# Side-chain replacements in a minibinder against a bacterial WYL domain-containing protein

The target was a bacterial WYL domain-containing protein, possibly a single domain of it.

Target sequence: MHSTNYRRTLITVASDTRAQKGTEPPHGKGSIAERQYVLLHNREYQLTSDELIFTVYADRQGIPAQERGRALKEYYAQGRACLRSSPLAKSYGWGFHFDDDGLLALVPVDSQRYAELIEDDSVTKLPAMRSKRA

Starting binder sequence: MSEEELKQVRGLAKEIEKQIEEVKRMGYDTSKFEAKLKEVMENVNKLDFVDATVKLLGSLRNLEKIKKKLEKEAQQ

Predicted structure:
Amino acid sequence: MHSTNYRRTLITVASDTRAQKGTEPPHGKGSIAERQYVLLHNREYQLTSDELIFTVYADRQGIPAQERGRALKEYYAQGRACLRSSPLAKSYGWGFHFDDDGLLALVPVDSQRYAELIEDDSVTKLPAMRSKRA
Amino acid sequence: MSEEELKQVRGLAKEIEKQIEEVKRMGYDTSKFEAKLKEVMENVNKLDFVDATVKLLGSLRNLEKIKKKLEKEAQQ
């Protein structure tokens, strides 16, 4: 069983990001970024990464709720990309902070909290994946 | 909340009921989980789909955590 969860970690914005502030992704597209944003924004420390990533996957695939328990186990039977790959951190200016229990919050790169987490030695820093030019 | 969204919330609630029954059979007092589920589902027409989903996923995670702890203790 693989996992994308972290604890006491801040996924920082990508080193090559152009975003200078936390920016809401475009509405109405149904994108991964939009769906992750909707689940996390103003819902600090309510979900783990595994729950977030799987819920977005399952919603986009139309997996019925009754099948999601089995689908979750099958989904994580192999390694999956973690939130270091999320456009929220790569392009939209959002860090992901994981608390001691592995529950996460969006943290705008331009916020005081982001700066505090950067300076907090008890918090592991892990950069988002760099973007690749198309 | 759309008809499809409500169906998904009800399906999640049914899974939580299943986990509550399992954990209760193991001797755990599940009354807090039962009360939370009842509150969410009695207000489901007033709740935003995302809020309902996030609340129920939290309950499911906590029930799984308790179940695993109880299973480990039973093996000792």

All structures and outcomes here were computed rather than measured, with each replacement's effect inferred from a model's assessment of the predicted interface.

## 1. Q8H

Replacing Q8 in the binder's first helix with histidine had a positive predicted effect. The glutamine had hydrogen-bonded to target R68, whereas the histidine packed against both A65 and R68. Its flat ring may suit this helical patch better than a flexible amide does. Q8H became the parent.

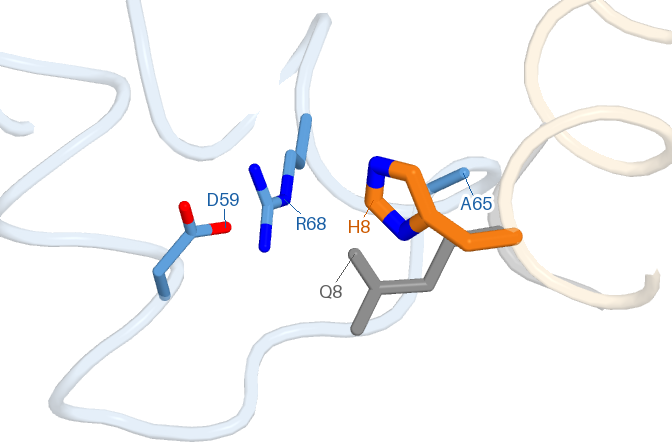
Q8H near target D59, A65 and R68, with the old side chain gray, the new one orange and target residues blue. The close-ups each come from a single predicted structure, whose polar contacts are dashed; the text counts only contacts that most of the models share.

## 2. D51E

D51E, in the binder's third helix, ranked far below the parent. The aspartate had formed a salt bridge with target R43, but with glutamate the model could not place the binder reliably. Since the charge was unchanged, the extra methylene probably spoiled the geometry of the pair.

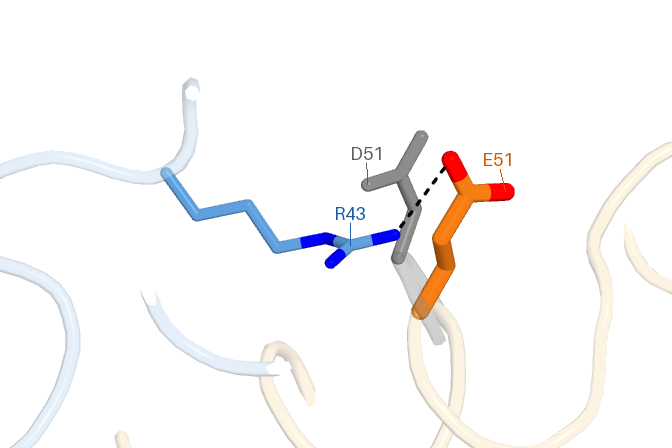
D51E beside target R43.

## 3. E64L

Further along helix 3, E64L was strongly disfavored by the calculation. Neither side chain made a consistent contact with the target, so the contacts do not explain the drop. The binder kept E64.

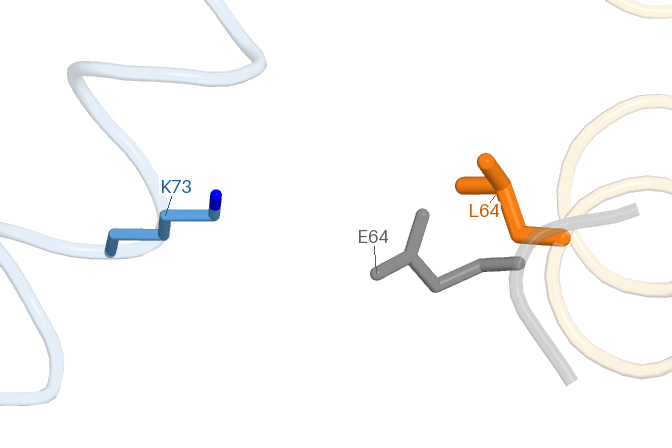
E64L shown with target K73.

## 4. V50Q

V50Q, near the start of helix 3, made the binder less likely to bind, by the model. Valine had rested against target V38, L39 and R43, while glutamine retained only V38 and L39. A polar amide is plausibly a poorer match for this largely nonpolar patch.

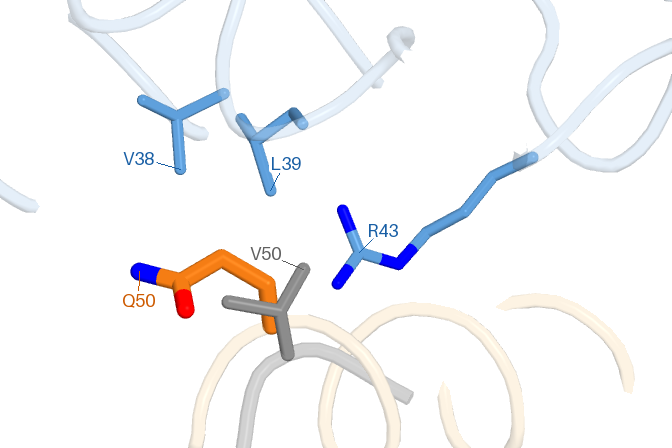
V50Q with target V38, L39 and R43.

## 5. R61K

The predicted effect of R61K in helix 3 was strongly negative. Arginine had both packed against target E51 and formed a salt bridge with it, and the lysine variant had no dependable docking position. Lysine keeps the charge, so arginine's longer reach or broad guanidinium group may have mattered.

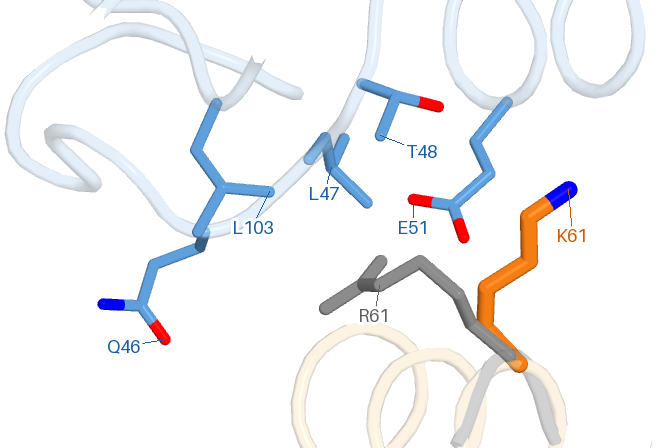
R61K laid onto the parent's pose, with target Q46, L47, T48, E51 and L103.

## 6. R61E

Reversing the same charge with R61E also ranked far lower. The model no longer settled on a bound arrangement. An acid in place of the salt-bridging arginine would be expected to repel target E51, although the lysine result suggested that charge was only part of the requirement.

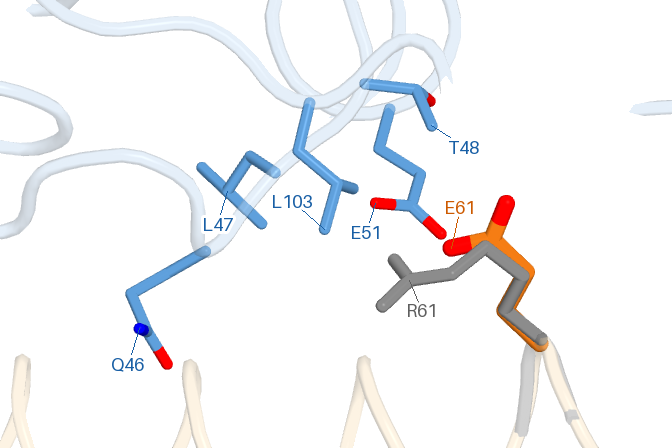
R61E superimposed on the parent's pose near target Q46, L47, T48 and E51.

## 7. H8E

Back in helix 1, the calculation heavily disfavored H8E. The parent's histidine had lain against target A65 and R68, while the variant's placement was uncertain. Glutamate might seem a natural partner for R68, but a nearby opposite charge apparently could not substitute for the ring's packing.

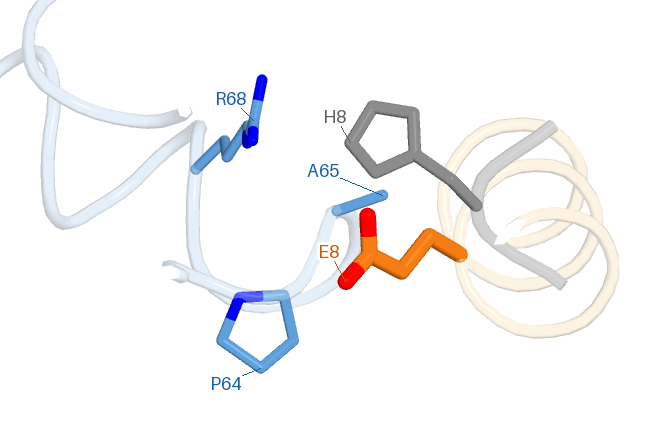
H8E with target P64, A65 and R68.

## 8. H8V

With H8V, the binder was much less likely to bind, by the model. No reliable complex emerged to show whether valine could cover target A65 and R68. Taken with glutamine and glutamate, this suggested a preference for histidine's shape that a small hydrophobic group could not satisfy.

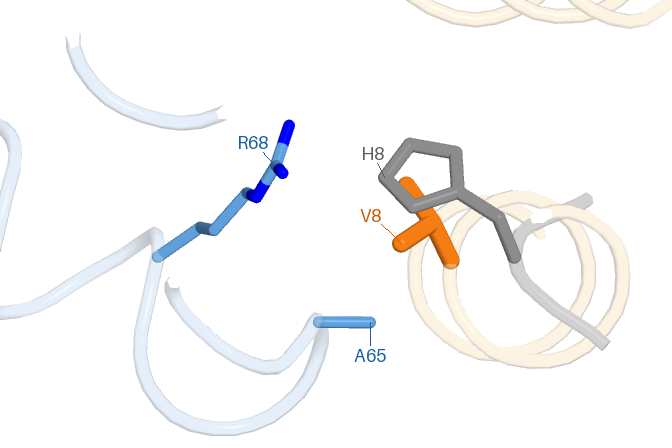
H8V beside target A65 and R68.

## 9. R61V

R61V fell far below the parent in the ranking. Valine has neither the charge nor the length to reproduce arginine's salt bridge to target E51, which may be why the binder's position became ill-defined. R61 stayed.

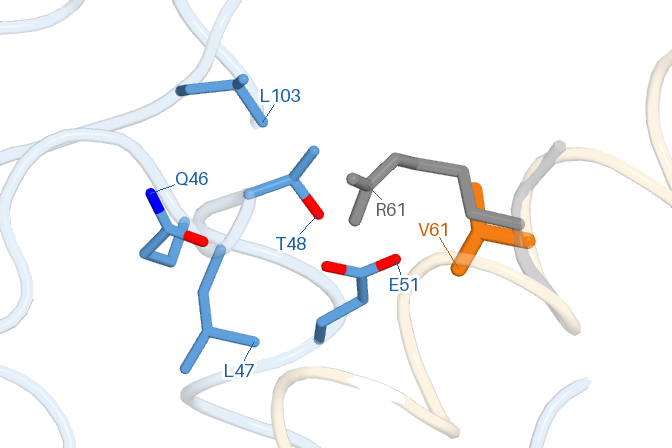
R61V overlaid on the parent's pose, with target Q46, L47, T48 and E51.

## 10. L57R

L57R, in the middle of helix 3, had a large negative predicted effect. The leucine had packed against target L47, and the arginine variant could not be docked with confidence. Putting a long, charged side chain into a leucine-to-leucine contact probably sacrificed useful hydrophobic burial.

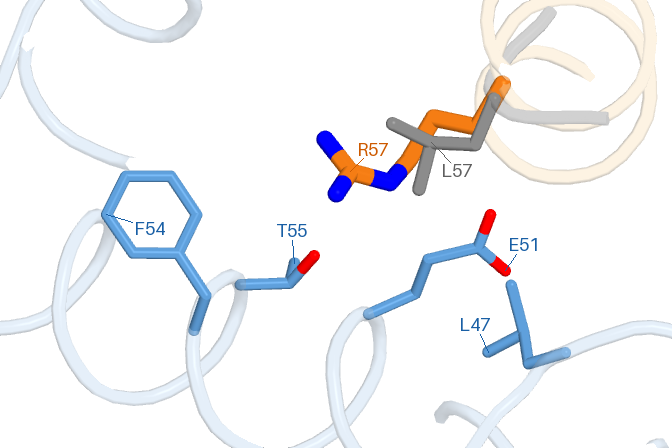
L57R laid onto the parent's pose, with target L47, E51, F54 and T55.

## 11. K14E

The calculation favored K14E, a charge reversal in helix 1. Lysine had only grazed target Q66, whereas glutamate formed a hydrogen bond with it. A carboxylate is a good acceptor for a glutamine amide, which offers a plausible reason for the gain. The parent now carried Q8H and K14E.

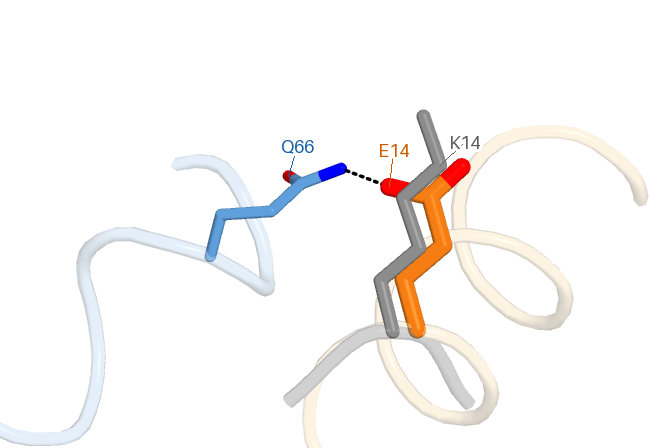
K14E next to target Q66.

## 12. D51N

D51N ranked far lower than this new parent. Where aspartate had paired with target R43, asparagine left the complex poorly defined. It is similar in size but neutral, so together with D51E it suggested that the position needs both negative charge and a short side chain.

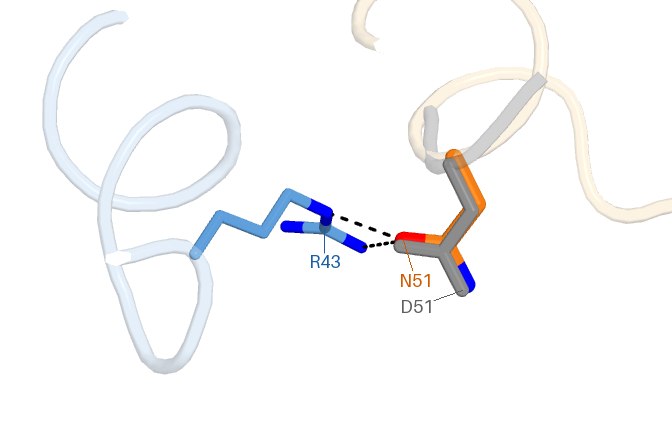
D51N with target R43.

## 13. E14N

The predicted effect of E14N was negative. The hydrogen bond to target Q66 disappeared, and asparagine found no lasting contact in its place. Being shorter and uncharged, it may have been less able to reach and hold Q66. E14 was retained.

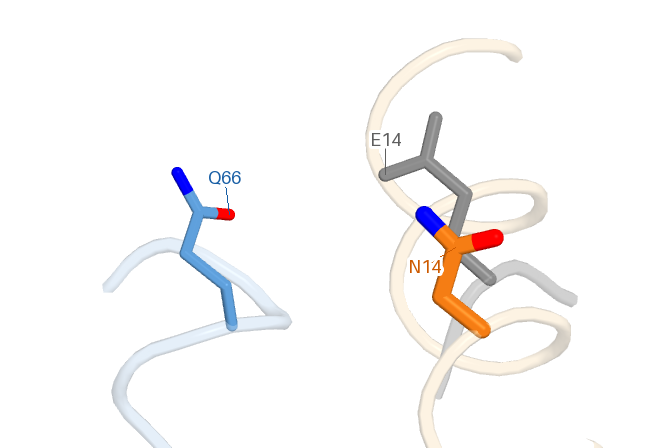
E14N shown with target Q66.

## 14. V50Y

V50Y made the binder far less likely to bind, by the model. In this parent, valine touched target L39 and R43. Tyrosine kept those contacts and added V38, while binder V54 gained packing against R43. The wider contact does not explain the loss, though the glutamine and tyrosine results both fit a site that prefers a compact, nonpolar residue.

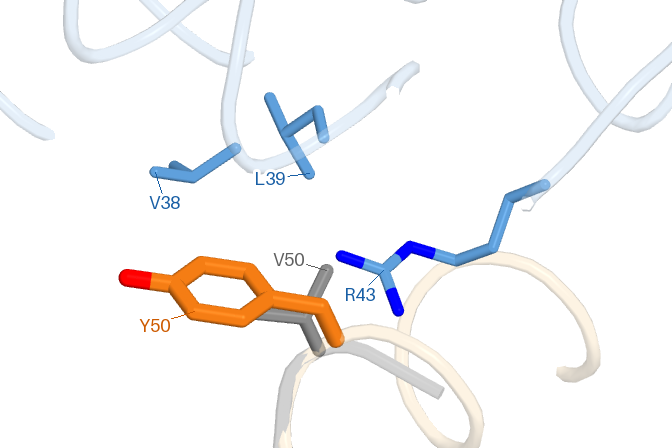
V50Y among target V38, L39 and R43.

## 15. G11Y

In helix 1, G11Y was sharply disfavored by the calculation. Glycine had scarcely met target A65 and Q66, and tyrosine packed against both. Elsewhere, binder L12 lost its packing on A65 and binder R61 gained contact with target T48. These shifts suggest that the bulky ring nudged the binder into a less suitable position.

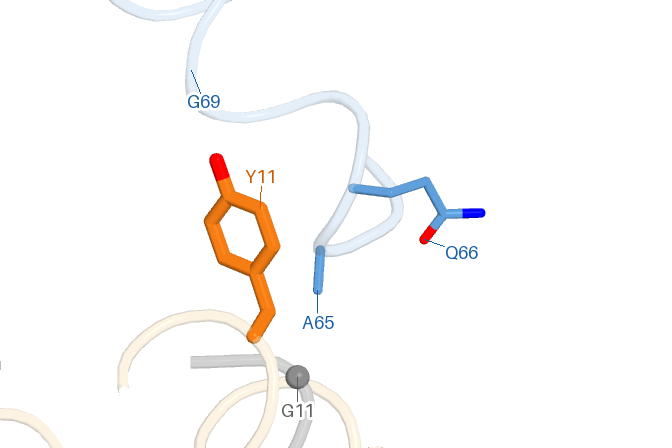
G11Y with target A65, Q66 and G69.

## 16. D51W

D51W had a strongly negative predicted effect. Tryptophan removed the charge that paired with target R43 and added considerable bulk, and the model found no convincing bound arrangement. This again pointed to a need for a short acid.

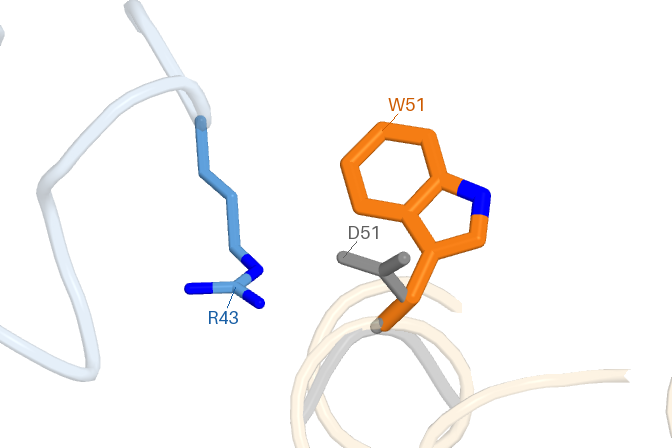
D51W superimposed on the parent's pose beside target R43.

## 17. R61K

R61K, now made in the parent containing E14, again ranked far lower. As before, exchanging the arginine that paired with target E51 left the docking uncertain. The added hydrogen bond on helix 1 evidently did not compensate.

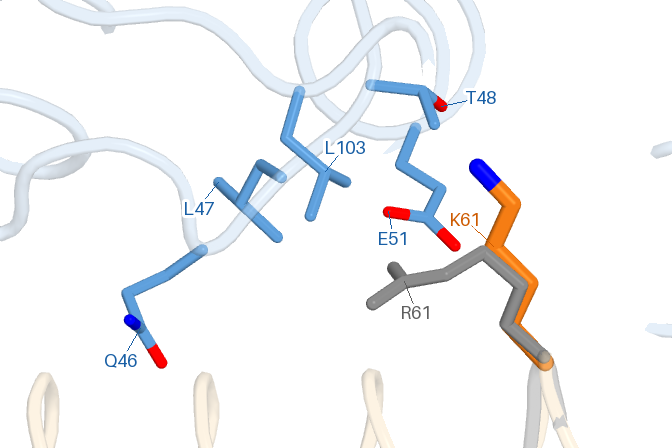
R61K overlaid on the parent's pose near target Q46, L47, T48 and E51.

## 18. E15Q

By the model, E15Q in helix 1 left the binder much less likely to bind. Glutamate had made only marginal contact with target Q66, yet its neutral counterpart gave no trustworthy complex. The charge may have mattered, but so light a contact does not account for the size of the effect.

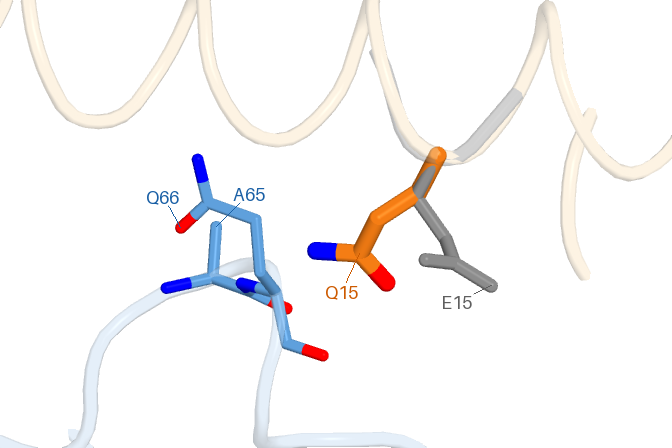
E15Q laid onto the parent's pose, with target A65 and Q66.

## 19. L12M

L12M, also in helix 1, ranked far higher than the parent. Leucine had packed against target A65, which methionine only brushed, while binder V54 gained packing against target R43. The flexible, unbranched methionine may have let helix 3 settle more favorably, although these small contact changes do not fully explain so large a gain. L12M was kept.

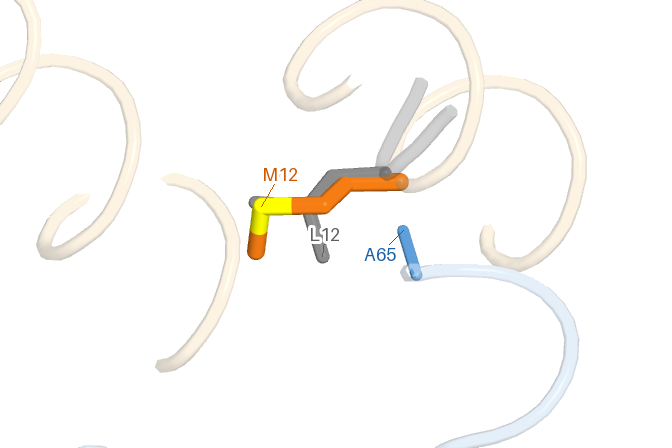
L12M beside target A65.

## The highest-ranked design

The best design combined Q8H, L12M and K14E. It ranked far above the start, and its interface was predicted with confidence.

Final sequence: MSEEELKHVRGMAEEIEKQIEEVKRMGYDTSKFEAKLKEVMENVNKLDFVDATVKLLGSLRNLEKIKKKLEKEAQQ

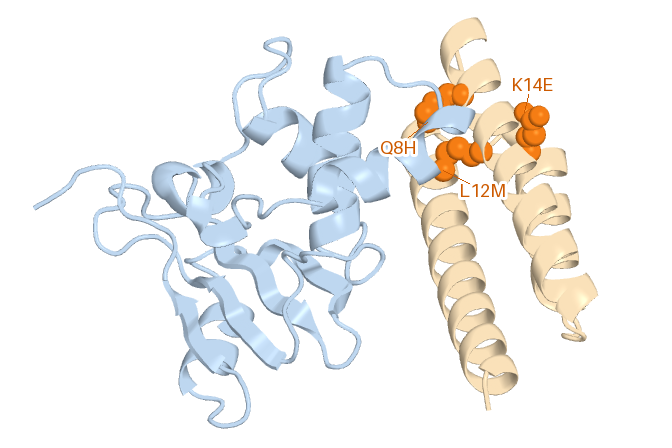
The whole final complex, with the target pale blue, the binder pale orange and side chains that differ from the start as orange spheres.

## What the predictions favor for this target

On binder helix 3, the predictions favored a nonpolar strip held by specific salt bridges. Position 51 needed aspartate opposite target R43, and position 61 needed arginine opposite target E51. Compact V50 suited the patch around target L39, and hydrophobic L57 suited target L47. Binder V54 packed against target R43, Q46 and L47, and binder D48, in the preceding loop, also paired with R43, but neither was varied.

On helix 1, which faced target A65, Q66 and R68, the preferred residues were histidine at 8 for packing, glycine rather than tyrosine at 11, flexible methionine at 12, and glutamates at 14 and 15. In the final complex, E14 hydrogen-bonded to Q66 and E15 packed against it.

The calculations argued against even charge-preserving replacements at binder positions 51 and 61, larger side chains at 11 and 50, a charged residue at 57, and neutral amides at 14 and 15. Leucine at 64 was also disfavored, despite making no consistent contact with the target.